Engineer: How does a small protein grip a surface where acidic side chains, which favor water, lie beside greasy patches and exposed backbone? That is the problem at this site on a reverse transcriptase-like protein from Tissierellia.

The target sequence is: MIKAYLTWISTPYEGEDMEIRYRIFKDEELIVKESIFEEYTKPALCGLVSMSKLLKELEKHIKDEIVVVINDGALFEMLNGTSRTKKEEVQYLGHKVRKAIDKFYNIRIENISGNHLEIQEWSNILKP

The starting minibinder is: GPRPLTRADLAEFERYYRRYLEEGVAPPPSVVSVYRARLRASGVEPKRSMTLREIYEAIARAVA

This is the structural model for those sequences.
Amino acid sequence: MIKAYLTWISTPYEGEDMEIRYRIFKDEELIVKESIFEEYTKPALCGLVSMSKLLKELEKHIKDEIVVVINDGALFEMLNGTSRTKKEEVQYLGHKVRKAIDKFYNIRIENISGNHLEIQEWSNILKP
Amino acid sequence: GPRPLTRADLAEFERYYRRYLEEGVAPPPSVVSVYRARLRASGVEPKRSMTLREIYEAIARAVA
């Protein structure tokens, strides 16, 4: 089983990069630890862009059982199709990311916002 | 600032990259943005998405 953890560190300042951070475990063993520096990304798009980068890395595991752990309600709604956003850029990128998710044989997105113990573990895994 | 890269810049970024390999601590995104600007000032268009290894390699090529 593949278990991936995702966060991003965004900035309000145009011209500054966002850091995309993910950790990928195979059978509880860390196999990927990465930081990607993405050019400035509008705050509303940061989660979708970050998920897109993780999904690209996960393509080599496309037939495996995959769980992706996030801590962001807005991203979760965009990924499960329940987002009520009216922003066309977000709708468009959300559709593209959902289509990318559909290529995977057995993938599940887990949002842990609201669970204190899971958030603590998630934060520890995603530390430098 | 937006000046061209120097060999001192390579040495500085190598310290960031070594710290990342040894301690898992990445440089702040604001620092990375400065190196992107210096790559452009050196005539090298950086990719939109870059790992620290990719940035290090781009800097090394630009000052060679």

Analyst: All structures and effects on binding here are computed predictions, not laboratory measurements. The binder lays its second helix and the following loop against the target around Asp17 and Phe37 to Glu39. Each variant is made from, and compared with, the best design so far, the incumbent.

Engineer: Binder Ser30, in helix 2, grazes target Glu16. Does the Ser30 to Arg variant bind less well than the incumbent?

Analyst: No, it is predicted to bind about as well, and the incumbent stays. The arginine rests against Glu16 without forming a salt bridge, while binder Val25 loses contact with target Pro128.

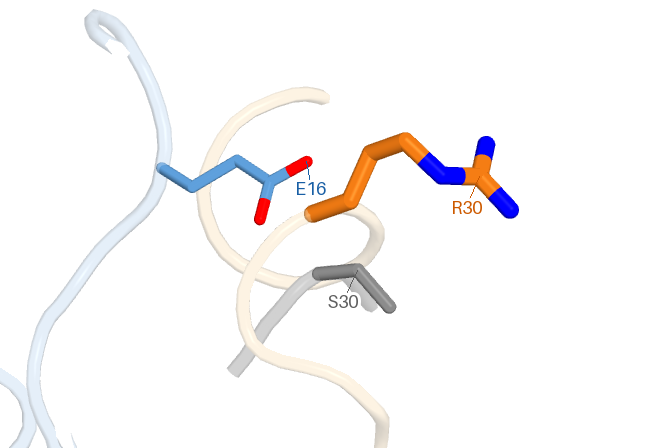
Ser30 to Arg beside target Glu16, with the old side chain gray, the new one orange and the target's residues blue. Only one of the repeated predictions is pictured each time, with dashes for its possible hydrogen bonds; the text counts only contacts that most of the models share.

Engineer: Binder Arg36, in helix 2, forms salt bridges with target Asp17 and Glu39 and hydrogen-bonds to the Phe37 backbone. Binder Leu52, in helix 3, leans on Phe37. What is the expected outcome of Ser30 to Trp, Arg36 to Ala and Leu52 to Val together?

Analyst: Probably diminished binding, so none is kept. No reliable arrangement of the complex emerges. Removing the arginine's polar bonds is a plausible cause, but the three edits cannot be separated.

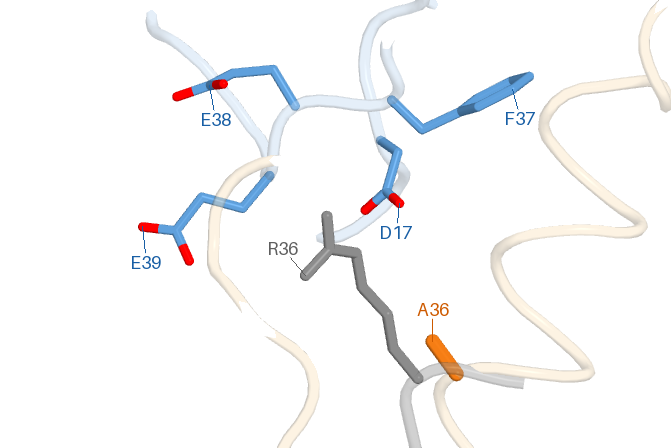
Arg36 to Ala, with target Asp17, Phe37, Glu38 and Glu39.

Engineer: Binder Val32, in helix 2, also touches target Phe37. How does Val32 to Ile rate?

Analyst: Beneficial, most likely, and this predicted gain makes it the incumbent. Isoleucine keeps the Phe37 contact, and its extra carbon may fill the space more snugly. That apparently outweighs the loss of binder Val25's contact with Pro128, Pro29's with Phe37, and one Ser33 hydrogen bond to Asp17.

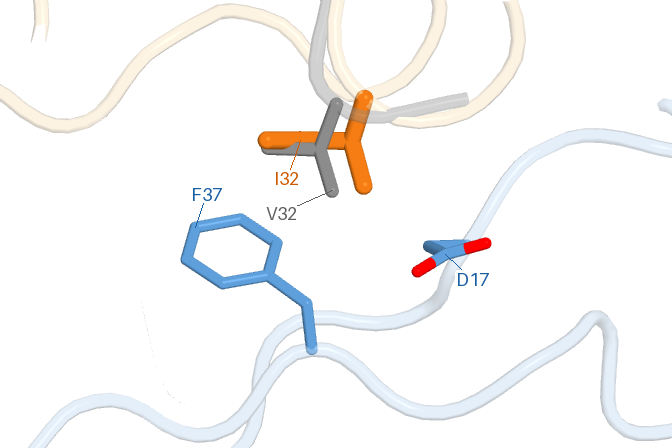
Val32 to Ile, with target Asp17 and Phe37.

Engineer: Binder Ala26, in a loop, brushes target Glu19 and Phe37, while Arg40, in helix 2, pairs with target Glu39. Does binding survive Ala26 to Val, Arg40 to Trp and Leu52 to Ile intact?

Analyst: No, it is predicted to weaken greatly, and the incumbent stands. Binder Val26, Ile52 and Ile55 all touch Phe37, but Trp40 finds no lasting partner, and Arg36 loses its backbone hydrogen bond and its packing against Glu39. More greasy contact seems a poor trade for those interactions.

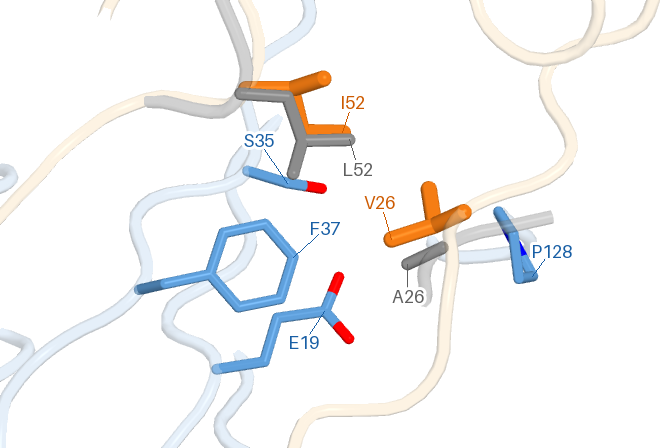
Ala26 to Val and Leu52 to Ile, with target Glu19, Ser35, Phe37 and Pro128.

Engineer: Binder Tyr20, in helix 1, now only skims target Glu34 and Ser35. The binder's loop residue Val25 grazes Pro128, and its Ile55, in helix 3, has no stable target contact. Does combining Tyr20 to Phe, Val25 to Ala and Ile55 to Glu reduce binding?

Analyst: Yes, it sharply reduces predicted binding, and the variant is dropped. Its placement is too uncertain to read contacts from. A charge at position 55 might disturb the binder's own packing or repel the acidic target.

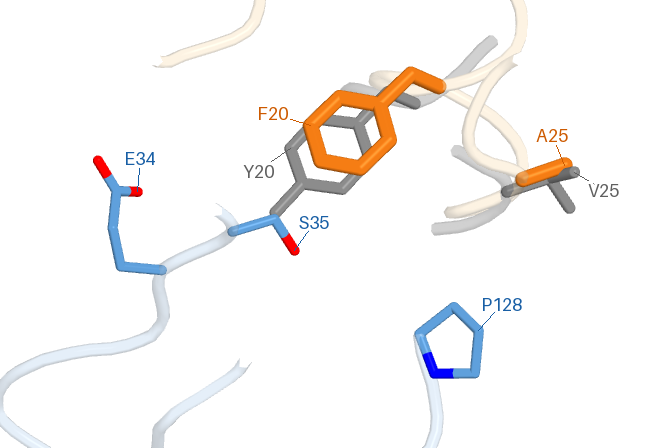
Tyr20 to Phe and Val25 to Ala, with target Glu34, Ser35 and Pro128.

Engineer: In the binder's loop after helix 2, Ser49 hydrogen-bonds to target Glu38 and Lys53, and Met50 pairs backbone to backbone with Phe37. Which way does binding move with Tyr20 to Val, Ser49 to Trp and Met50 to Phe?

Analyst: Steeply downward in the prediction, so the incumbent remains. The binder finds no convincing position. Two bulky rings may keep this loop from lying along the target's strand, though the Tyr20 edit could contribute.

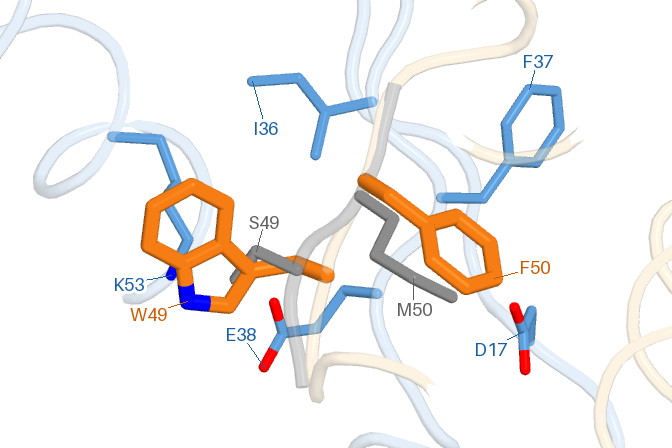
Ser49 to Trp and Met50 to Phe, with target Phe37, Glu38 and Lys53 among the residues drawn.

Engineer: Back to binder Arg40 and its salt bridge with target Glu39. Does the Arg40 to Ile variant bind less well than the incumbent?

Analyst: Yes, less well as modelled, so arginine stays. Isoleucine makes no lasting target contact, and the other contacts hold, which suggests that the charge pair itself is useful.

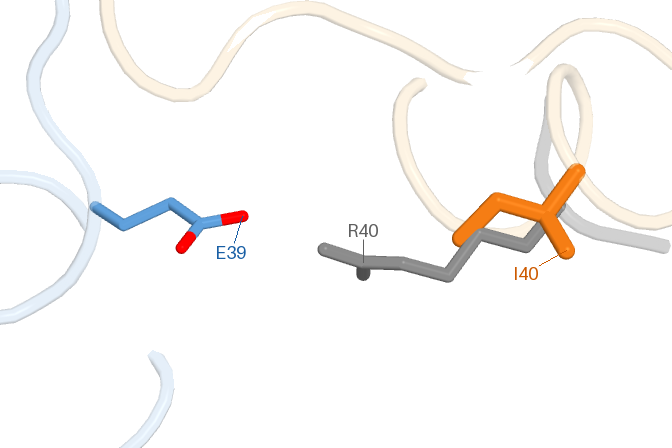
Arg40 to Ile, with target Glu39.

Engineer: Binder Pro29, early in helix 2, rests on target Asp17. What is the expected outcome of Pro29 to Leu?

Analyst: Probably improved binding, and this becomes the incumbent. Leucine keeps the Asp17 contact and also reaches target Ile9, Ser10, Thr11, Met18 and Phe37. Its longer nonpolar side chain appears to cover a patch that proline's compact ring leaves open.

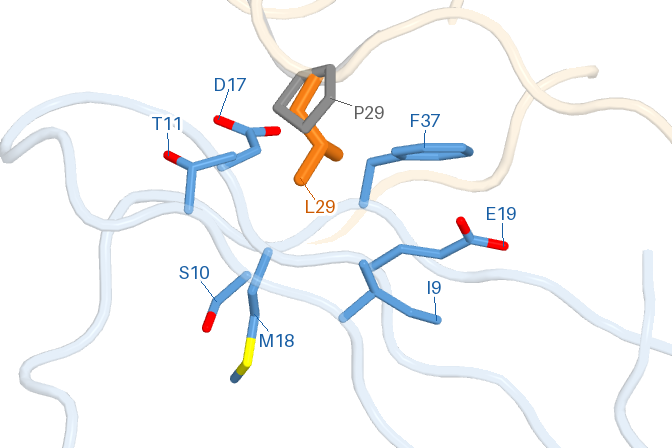
Pro29 to Leu, with target Ile9, Ser10, Thr11, Asp17, Met18, Glu19 and Phe37.

Engineer: Binder Glu22, in helix 1, has no regular partner on the target. How does Glu22 to Ala rate?

Analyst: Most likely beneficial, by the prediction, and it is carried forward. Alanine has no partner either, so direct contacts don't explain the gain. Binder Ala26 now settles against Phe37, and shedding a negative charge may ease repulsion from the acidic target.

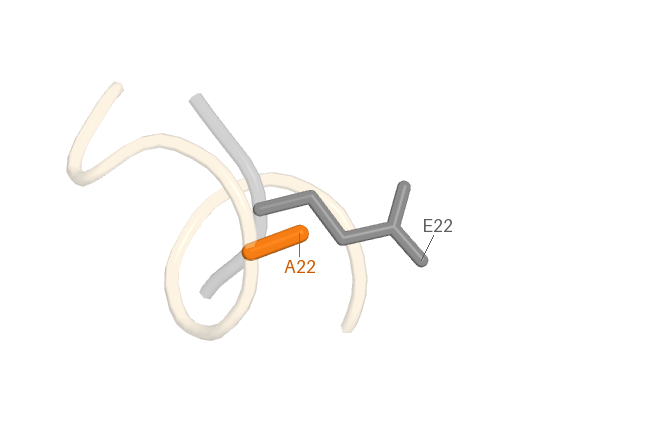
Glu22 to Ala, with no target residue near enough to draw.

Engineer: Binder Leu52 still lies against target Phe37. Does binding survive Leu52 to Phe intact?

Analyst: No, predicted binding weakens severely, and leucine stays. The new ring touches Phe37, but binder Ala26 loses that residue and Leu29 loses target Ser10. Binder Tyr20 trades packing for a hydrogen bond at Ser35. The larger side chain may wedge its neighbours out of place.

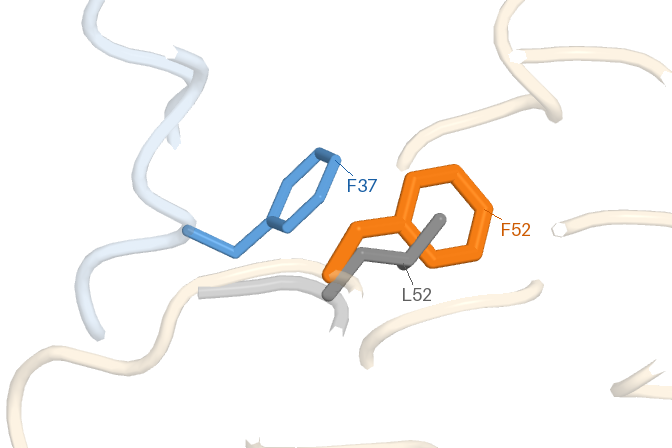
Leu52 to Phe, with target Phe37.

Engineer: Binder Thr51, in the loop before helix 3, sits against target Glu34, while Val25 and Ser30 just brush target Pro128 and Glu16. Does combining Val25 to Glu, Ser30 to Arg and Thr51 to Arg reduce binding?

Analyst: No, it increases predicted binding, and all three enter the incumbent. Arg30 forms a salt bridge with target Glu16, and Arg51 with target Glu34 and Glu57. Glu25 hardly meets Pro128, and binder Tyr20 loses its packing against Ser35. Matching charges may help, but no single edit can take the credit, and Arg30 alone makes little difference in the starting design.

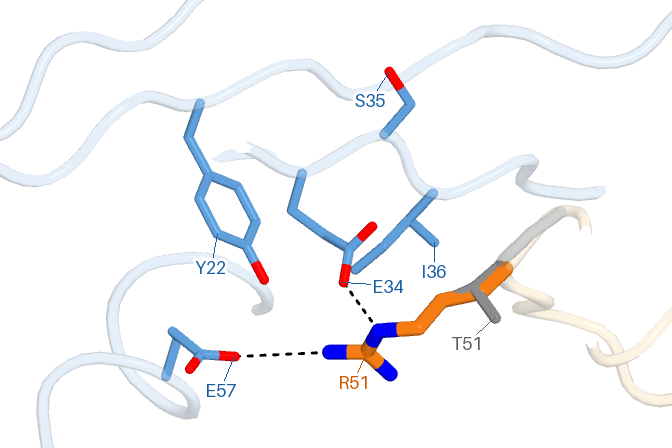
Thr51 to Arg, with target Tyr22, Glu34, Ser35, Ile36 and Glu57.

Engineer: Binder Ser49 retains its hydrogen bonds to target Glu38 and Lys53. Which way does binding move with Ser49 to Asn?

Analyst: Downward: predicted binding deteriorates greatly, and serine is kept. No dependable complex emerges. Asparagine is also polar, so serine's small size and hydroxyl geometry probably matter, which fits the earlier variant containing Trp49.

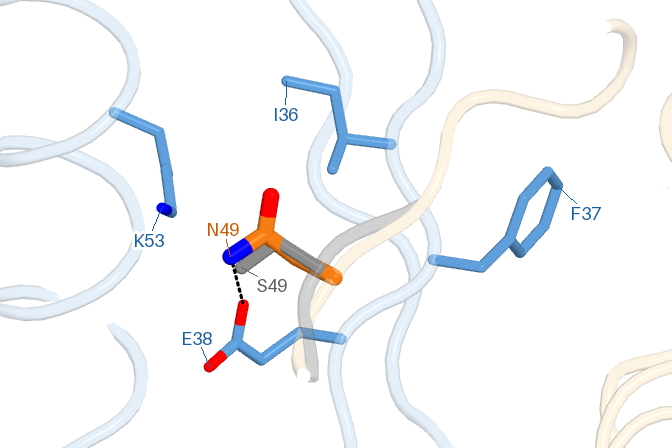
Ser49 to Asn, with target Ile36, Phe37, Glu38 and Lys53.

Engineer: Binder Arg36 and Arg40 pair with target Asp17 and Glu39 respectively, and Tyr20 skims Glu34 and Ser35. What is the expected outcome of Tyr20 to Val, Arg36 to Met and Arg40 to Met?

Analyst: Probably much diminished binding, leaving the incumbent in place. The binder cannot be placed with confidence. Methionine offers length without charge, so lost salt bridges are a likely cause, although the Tyr20 edit clouds that reading.

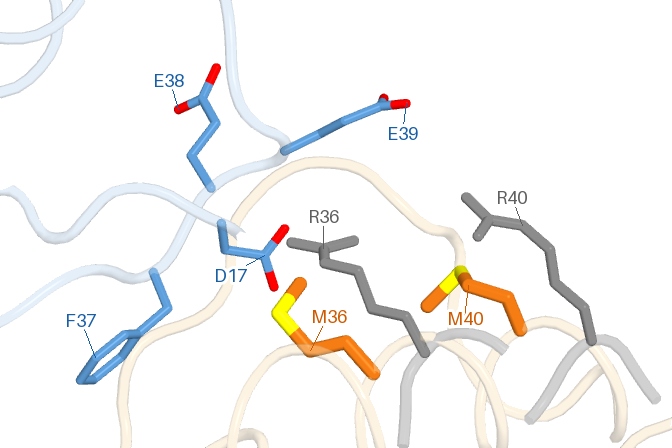
Arg36 to Met and Arg40 to Met, with target Asp17, Phe37, Glu38 and Glu39.

Engineer: Binder Ser33, in helix 2, touches target Glu16 and hydrogen-bonds to the Asp17 backbone. Binder Leu29 covers its broad patch, and Glu25 grazes Pro128. How do Glu25 to Ser, Leu29 to Ile and Ser33 to Thr rate together?

Analyst: Very harmful to predicted binding, so none is retained. Ser25 and Thr33 keep their predecessors' contacts, and binder Arg51 gains target Ile36, but Ile29 reaches only Ile9 and Asp17. Branching nearer the backbone may suit that patch poorly, though this edit is not isolated.

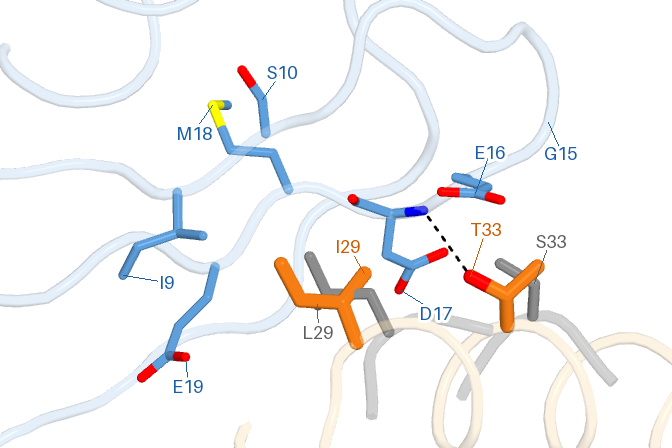
Leu29 to Ile and Ser33 to Thr, with target Ile9, Ser10 and Gly15 through Glu19.

Engineer: Binder Arg36 touches target Glu39 as well as bonding to Asp17 and the Phe37 backbone. Does binding survive Arg36 to Lys intact?

Analyst: No, it is expected to weaken, so arginine remains. Lysine keeps both bonds but loses the Glu39 contact, and binder Arg48 loses its hydrogen bond to the backbone of target Tyr40. Arginine's broad, flat tip seems to supply something beyond charge.

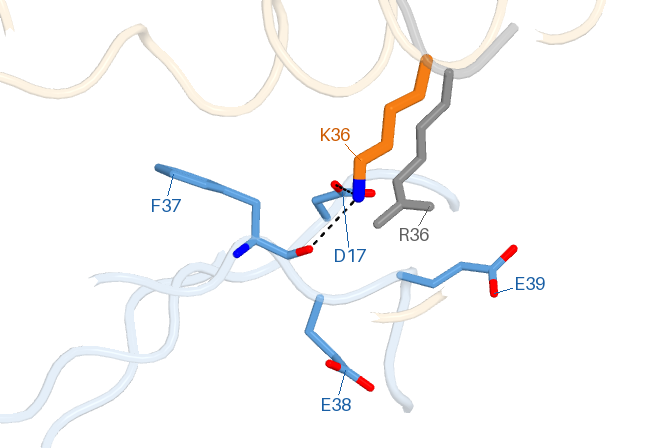
Arg36 to Lys, with target Asp17, Phe37, Glu38 and Glu39.

Engineer: Binder Arg51 lies along target Glu34 and pairs with both it and Glu57. Does Arg51 to Ile reduce binding?

Analyst: No, predicted binding roughly holds, and the incumbent is unchanged. Isoleucine still rests on Glu34, but both salt bridges vanish, as does the one from binder Arg30 to Glu16. These charge pairs therefore look dispensable, leaving the earlier gain from three edits without a clear explanation.

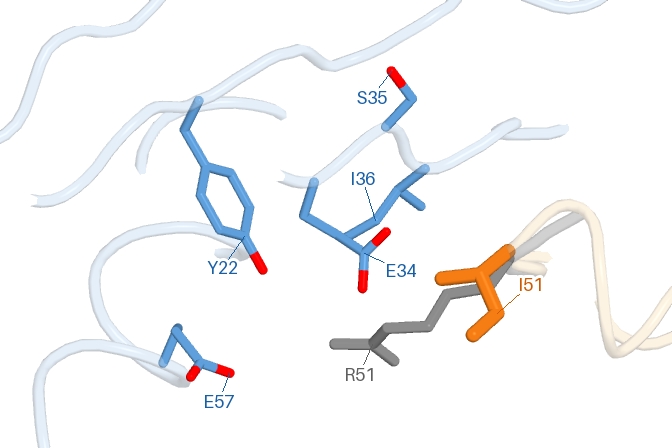
Arg51 to Ile, with target Tyr22, Glu34, Ser35, Ile36 and Glu57.

Engineer: Which design comes out best overall?

Analyst: The one carrying Glu22 to Ala, Val25 to Glu, Pro29 to Leu, Ser30 to Arg, Val32 to Ile and Thr51 to Arg. It is predicted to bind far better than the start, with a confidently modelled interface.

Its sequence is: GPRPLTRADLAEFERYYRRYLAEGEAPPLRVISVYRARLRASGVEPKRSMRLREIYEAIARAVA

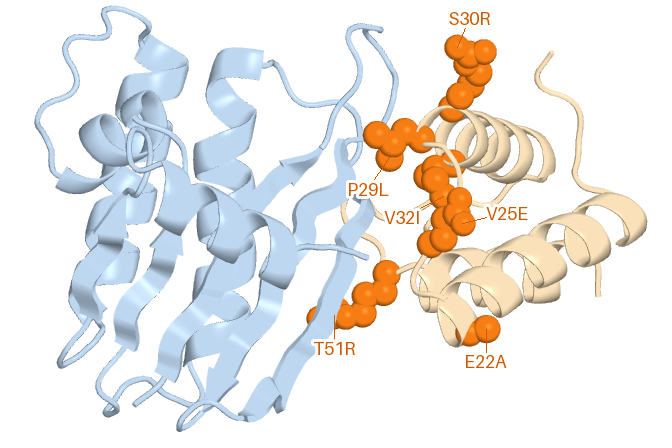
The whole final complex, with the target pale blue, the binder pale orange and side chains that differ from the start as orange spheres.

Engineer: What does this target want from a binder?

Analyst: The predictions favor closely fitted aliphatic side chains around target Phe37: leucine at binder position 29, isoleucine at 32 and leucine at 52. Beside these, they favor arginines at 36 and 40, facing target Asp17 and Glu39. The binder's loop runs along the target backbone through Arg48 and Met50, neither edited alone, with a small serine at 49 bonding to target Glu38 and Lys53. Binder position 22 does better as alanine than glutamate, while 30 and 51 tolerate some variety.

They disfavor an aromatic ring at 52, larger side chains at 49, and replacing the arginine at 36 or 40. Even lysine at 36 falls short, so shape appears to matter here alongside charge.